Shaping a nanobody against a DUF3081 protein

A glutamate on a helix stands out at this site, placing a negative charge beside a patch of hydrophobic side chains. It belongs to the target, a DUF3081 domain-containing protein from Brumimicrobium, and the binder is a 125-residue nanobody. All structures and effects on binding here are computed, and none has been tested by experiment.

Target sequence: MKQDSKKQTELLKSIENFIITSNLTFRVEDDKGDYLFYLTSKSGLPFTFDVCDGYVEFYGDKSHDLINYYDSDFIEKTLKMIQSYLE

Starting nanobody: QVQLVESGGGSVQAGGSLRLSCAASGSILSLNAMGWFRQAPGKEREGVAALFIKFGSTYYADSVKGRFTVSLDNAKNTVYLQMNSLKPEDTALYYCAAEDNDYWISFSESYFQYWGQGTQVTVSA

Backbone model:
Amino acid sequence: MKQDSKKQTELLKSIENFIITSNLTFRVEDDKGDYLFYLTSKSGLPFTFDVCDGYVEFYGDKSHDLINYYDSDFIEKTLKMIQSYLE
Amino acid sequence: QVQLVESGGGSVQAGGSLRLSCAASGSILSLNAMGWFRQAPGKEREGVAALFIKFGSTYYADSVKGRFTVSLDNAKNTVYLQMNSLKPEDTALYYCAAEDNDYWISFSESYFQYWGQGTQVTVSA
């Protein structure tokens, strides 16, 4: 198993756990090993992010942000970014 | 389409253990989640533990963390709730519930479409 595969699996589980324990509703689409998440902010605005091979990419009006798995705290950074879109 | 049958409830002294079982009448891999809810006399029903099938994450209420474990046996089409270090406060009617494979995923009770009839757990001091 590739290093990024294990990191992606760990990240996906962490994201799911975070969303569920935050009492949120989400949708996820599997597209050839990428996972596109759909969420709604507290104000009702939708946002999405894509968990890819080796990085996470956010699509929203704040900025086009990318978090690389090689960052030592990529899971924490990803969860913080999700939190910033939920505000 | 999915029928849930609970078993394993009963009476036990504080500090004891019980294992609840929930057998499903179809493949549980086609569900978003399976979980356990409980209702004590005079209280609202609350979520206890759940397993989310897509990525395998688990949820536990703070009051049961470290004591309860939810697990799945694909071969038997059965979800378990192992309850250790039981306390009188755990006394309740326990329900197995399942969330169908819909586009939206949530632990909110309203997203769970299938429910068992409940199994009583009584913990005496």
């Amino acid at each position: 198993m590739k290093q990024d595969s294990k990191k992606q699996t760990e990240l996906l589980k962490s994201i799911e756990n975070f969303i569920i324990t935050s009492n949120l509703t989400f949708r996820v689409e599997d597209d050839k090993g990428d996972y596109l998440f759909y969420l709604t902010s507290k104000s009702g605005l939708p946002f999405t992010f894509d968990v890819c091979d080796g990085y996470v990419e956010f699509y929203g009006d704040k900025s086009h942000d990318l978090i690389n798995y090689y960052d030592s705290d990529f899971i924490e950074k990803t969860l913080k970014m999700i939190q910033s879109y939920l505000e | 389409q999915v029928q849930l049958v609970e078993s394993g409830g009963g009476s036990v002294q504080a500090g004891g253990s019980l294992r609840l079982s929930c057998a499903a009448s179809g493949s549980i891999l086609s569900l978003n989640a399976m979980g356990w809810f409980r209702q004590a006399p005079g209280k609202e029903r609350e979520g206890v533990a759940a397993l989310f099938i897509k990525f395998g994450s688990t949820y536990y209420a703070d009051s049961v963390k470290g004591r309860f474990t939810v697990s799945l046996d694909n071969a038997k089409n059965t979800v378990y709730l192992q309850m250790n270090s039981l306390k009188p406060e755990d006394t309740a009617l326990y329900y197995c519930a399942a969330e169908d494979n819909d586009y939206w995923i949530s632990f909110s009770e309203s997203y769970f479409q299938y429910w068992g009839q409940g199994t009583q757990v009584t913990v005496s001091a």

Numbering runs sequentially along each chain, with no antibody scheme. At the start, the binder's CDR2 loop sets F52, F55 and S57 around that glutamate, E16. Its CDR3 loop lies along the target strand containing T25, F26 and R27. Each candidate is made from the best design so far, the baseline, and compared with it.

The first candidate changes F to Q at position 107 and S to K at position 108, and its predicted grip is tighter than before. In CDR3, F107 only grazes target I20, and S108 has no steady contact. Q107 hydrogen-bonds to the I20 backbone, both new residues rest against target N23, and binder S106 gains a hydrogen bond to target T25. Long polar side chains seem to suit this spot, though neither change can be credited alone. Both are kept.

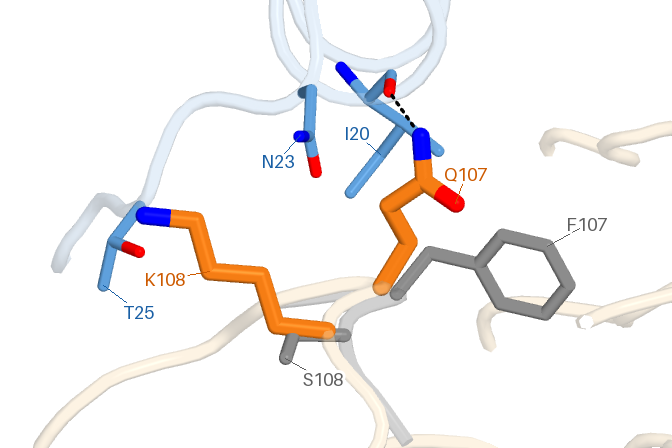
F to Q at position 107 and S to K at position 108, with old side chains gray, new ones orange, and target I20, N23 and T25 blue. Throughout, dashed lines are the polar contacts of just the one model drawn; the text goes by what most predictions agree on, which may be fewer bonds.

With S to T at position 57, in CDR2, the nanobody is predicted to bind more strongly than the baseline. Threonine retains serine's hydrogen bonds to target E16, adds one to the backbone of target N17, and reaches target I20. Its extra methyl group probably supplies packing while the hydroxyl stays in use. The change carries forward.

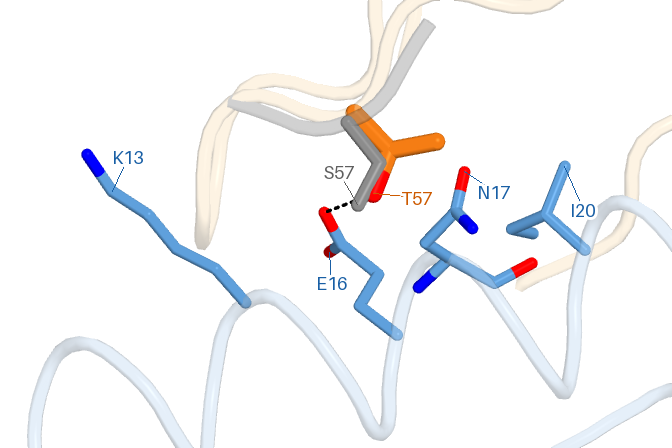
S to T at position 57, beside target K13, E16, N17 and I20.

Against the baseline, K to M at position 54 with Q to L at position 107 confers diminished predicted binding. In CDR2, methionine keeps lysine's contact with target V28 and adds target Y35. Leucine, however, loses the hydrogen bond that Q107 now makes to target N23, and binder F55 and G56 lose their backbone bonds to target E16. The polar losses may outweigh the added packing, and both changes are dropped.

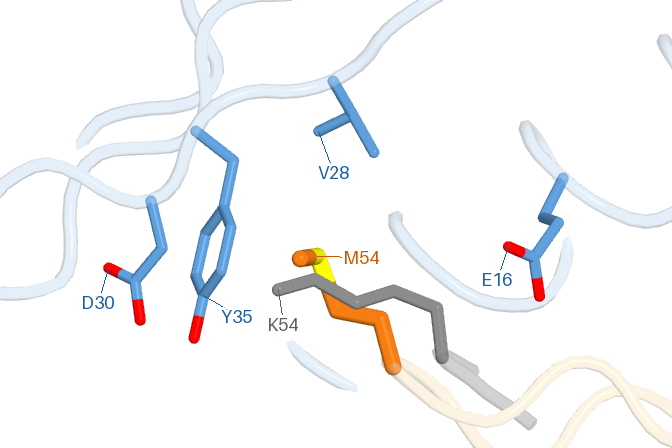
K to M at position 54, near target E16, V28, D30 and Y35.

Changing Y to L at position 111 makes the modelled grip far looser. This CDR3 tyrosine lies against target T25, and with leucine no reliable binding arrangement emerges. The ring may support the interface or the loop's shape, so tyrosine stays.

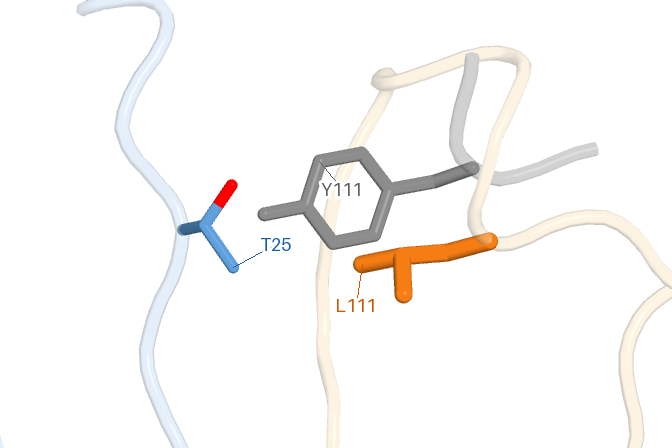
Y to L at position 111, with target T25.

A candidate with T to R at position 57 and W to F at position 104 is expected to bind far more weakly. In the baseline, T57 bonds to the target helix and W104 covers target T25, F26 and R27. The candidate cannot be placed with confidence, so the loss cannot be traced to either change. Neither is kept.

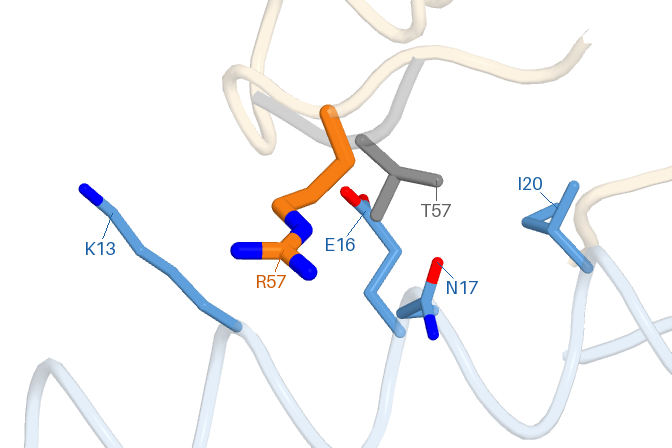
T to R at position 57, laid onto the earlier pose beside target K13, E16, N17 and I20.

Changing S to L at position 106 greatly diminishes predicted binding. Serine nestles against target T25 and hydrogen-bonds to it. Leucine is larger and has no hydroxyl, a plausible cause, although there is no trustworthy complex to inspect. Serine remains.

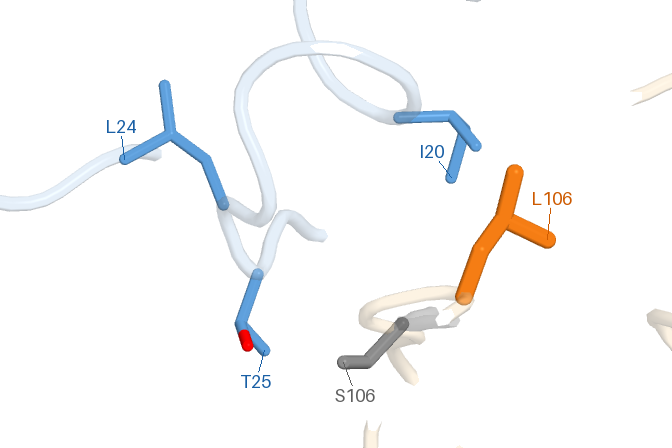
S to L at position 106, laid onto the earlier pose beside target I20, L24 and T25.

With G to H at position 56, the computed grip is far looser than before. The backbone of this CDR2 glycine bonds to target E16, whereas the histidine candidate has no convincing placement. The loop may need glycine's small size or flexibility, and the baseline stands.

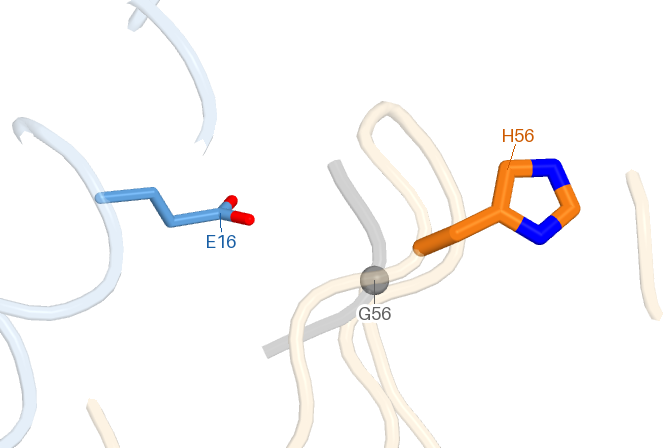
G to H at position 56, with target E16.

The candidate carrying T to N at position 57 is predicted to bind more weakly. Asparagine still hydrogen-bonds to target E16 and reaches target K13, but it leaves target I20. The backbone bonds to E16 from binder positions 55, 56 and 57 also vanish, suggesting that threonine seats the loop better. Threonine is retained.

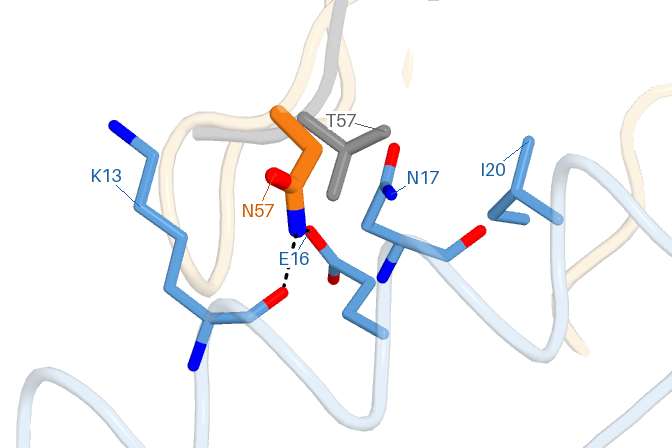
T to N at position 57, near target K13, E16, N17 and I20.

Judged against the baseline, I to Y at position 105 reduces predicted binding. Both CDR3 residues touch target F26 and pair with it backbone to backbone. Tyrosine also reaches target V28, and new contacts appear elsewhere, although binder Q107 stops packing against target I20. The contacts do not readily explain the loss, and the change is dropped.

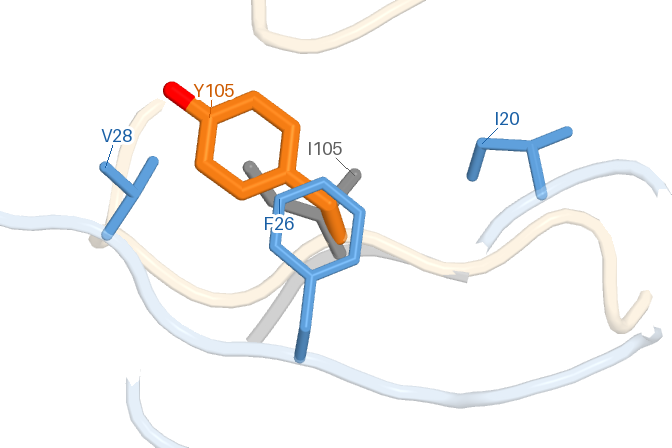
I to Y at position 105, among target I20, F26 and V28.

Combining F to S at position 52 with I to S at position 105 leaves the predicted grip far looser. The original side chains cover target I20 and F26 respectively, and the double serine yields no dependable complex. Lost hydrophobic surface is a likely cause, with each change's share unknown. Both original residues stay.

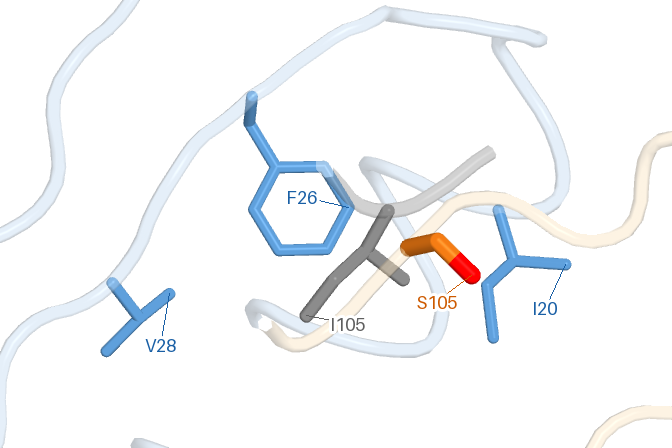
I to S at position 105, with target I20, F26 and V28.

With I to V at position 105, the nanobody is expected to bind about as strongly as the baseline. Valine preserves the backbone pairing and packing with target F26, so isoleucine's extra carbon appears dispensable. The baseline keeps isoleucine.

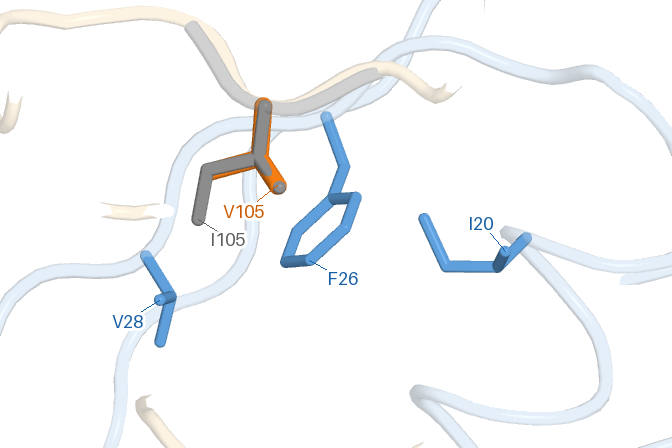
I to V at position 105, beside target I20, F26 and V28.

Changing Q to R at position 107 confers improved predicted binding. Arginine keeps the packing against target I20 and N23, and trades glutamine's hydrogen bond to N23 for bonds to the target backbone at I20 and T21. Binder W104 also picks up target Y38. Backbone carbonyls at the end of a helix welcome a positively charged donor, which may explain the gain. Arginine joins the baseline.

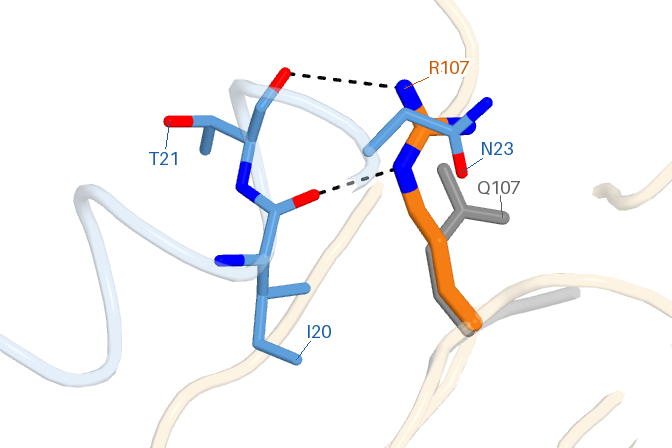
Q to R at position 107, near target I20, T21 and N23.

After Y to S at position 103, the modelled grip is about as tight as before. This CDR3 tyrosine leans on target R27, which serine hardly reaches, so that contact seems to contribute little. The change is not carried forward.

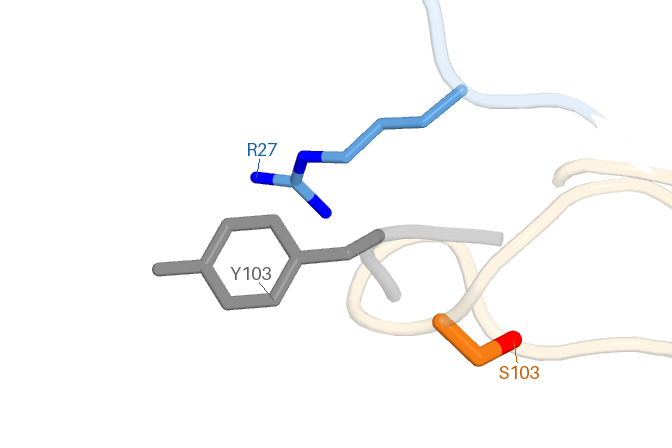
Y to S at position 103, with target R27.

A candidate with F to W at position 55 and K to T at position 108 is predicted to bind more weakly. Tryptophan touches the same target residues as phenylalanine, including L12, V28, Y35 and F37, but loses the backbone bond to target E16. Threonine hydrogen-bonds to target N23, yet lacks lysine's packing there and its bond to the N23 backbone. Either change could be responsible, and neither is kept.

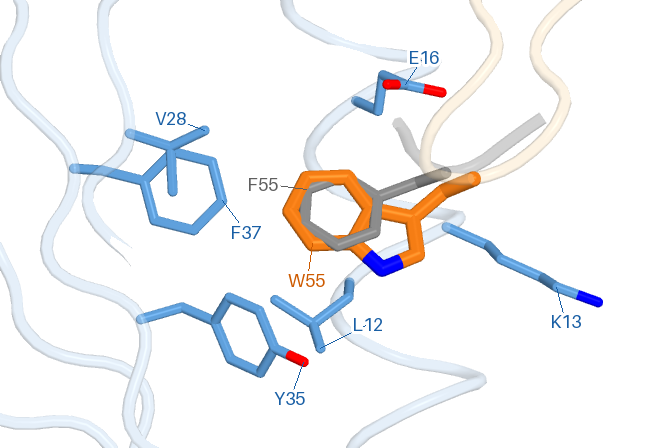
F to W at position 55, among target L12, K13, E16, V28, Y35 and F37.

Relative to the baseline, T to Y at position 57 greatly diminishes computed binding. Tyrosine still touches target E16, N17 and I20, but threonine's side-chain bond to E16 is gone. The nanobody shifts, and binder F55 and K108 lose hydrogen bonds too. The ring is probably too large for this space, and threonine stays.

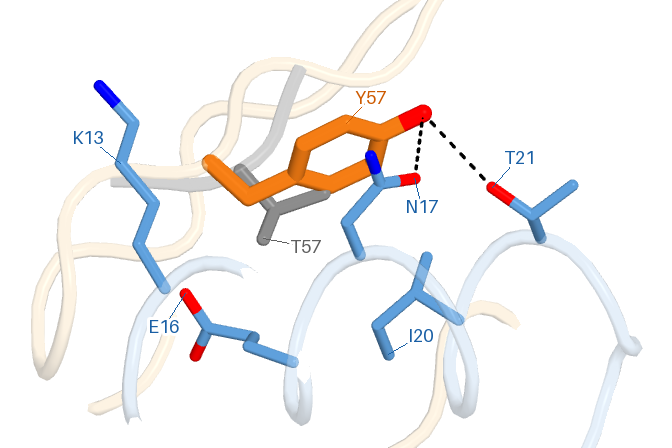
T to Y at position 57, beside target K13, E16, N17, I20 and T21.

With I to W at position 105, the predicted grip is far looser. Tryptophan keeps the pairing with target F26 and reaches target V28, while binder F55 loses V28 and both F55 and G56 lose their backbone bonds to target E16. Bulk here may crowd CDR2, consistent with tyrosine's milder loss and valine's neutrality. The change is dropped.

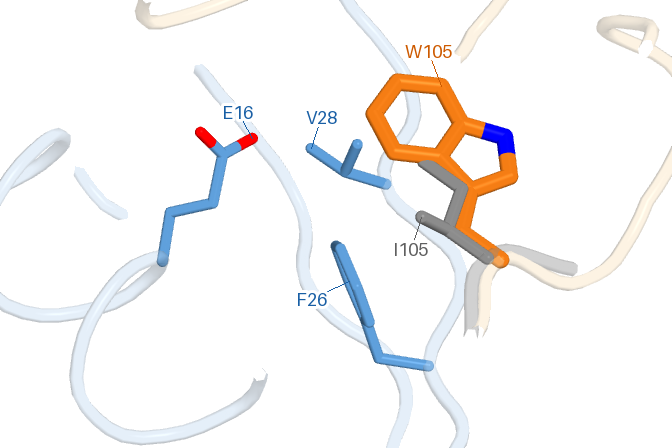
I to W at position 105, near target E16, F26 and V28.

The best design overall carries S to T at position 57, F to R at position 107 and S to K at position 108. Its interface is modelled with confidence, and its predicted binding is far better than the starting nanobody's.

Final nanobody: QVQLVESGGGSVQAGGSLRLSCAASGSILSLNAMGWFRQAPGKEREGVAALFIKFGTTYYADSVKGRFTVSLDNAKNTVYLQMNSLKPEDTALYYCAAEDNDYWISRKESYFQYWGQGTQVTVSA

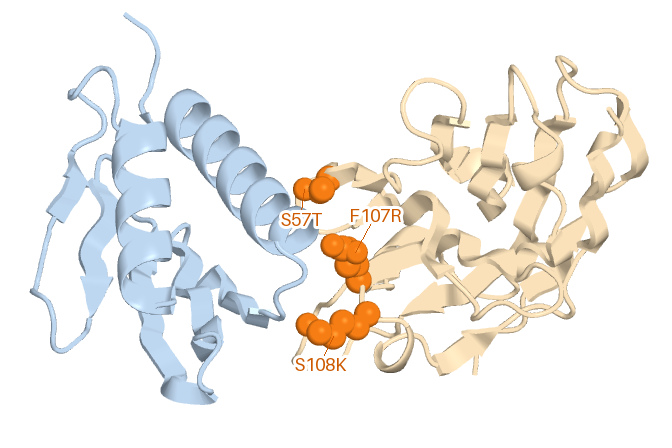
The whole final complex, with the target pale blue, the binder pale orange and the changed side chains at positions 57, 107 and 108 as orange spheres.

On this target, the predictions favor a CDR2 that holds its backbone against target E16, with phenylalanine at position 55 on the hydrophobic patch, glycine at 56 and threonine at 57. In CDR3 they favor isoleucine or valine at 105 against target F26, serine at 106 and tyrosine at 111 against target T25, and arginine at 107 by the helix end. Binder F52, K54, W104 and K108 also line the interface, though none is changed alone, and position 103 tolerates a small residue. The predictions argue against bulk at 56, 57, 105 and 106, against leucine at 111, and against extra packing gained at the cost of the hydrogen bonds to target E16.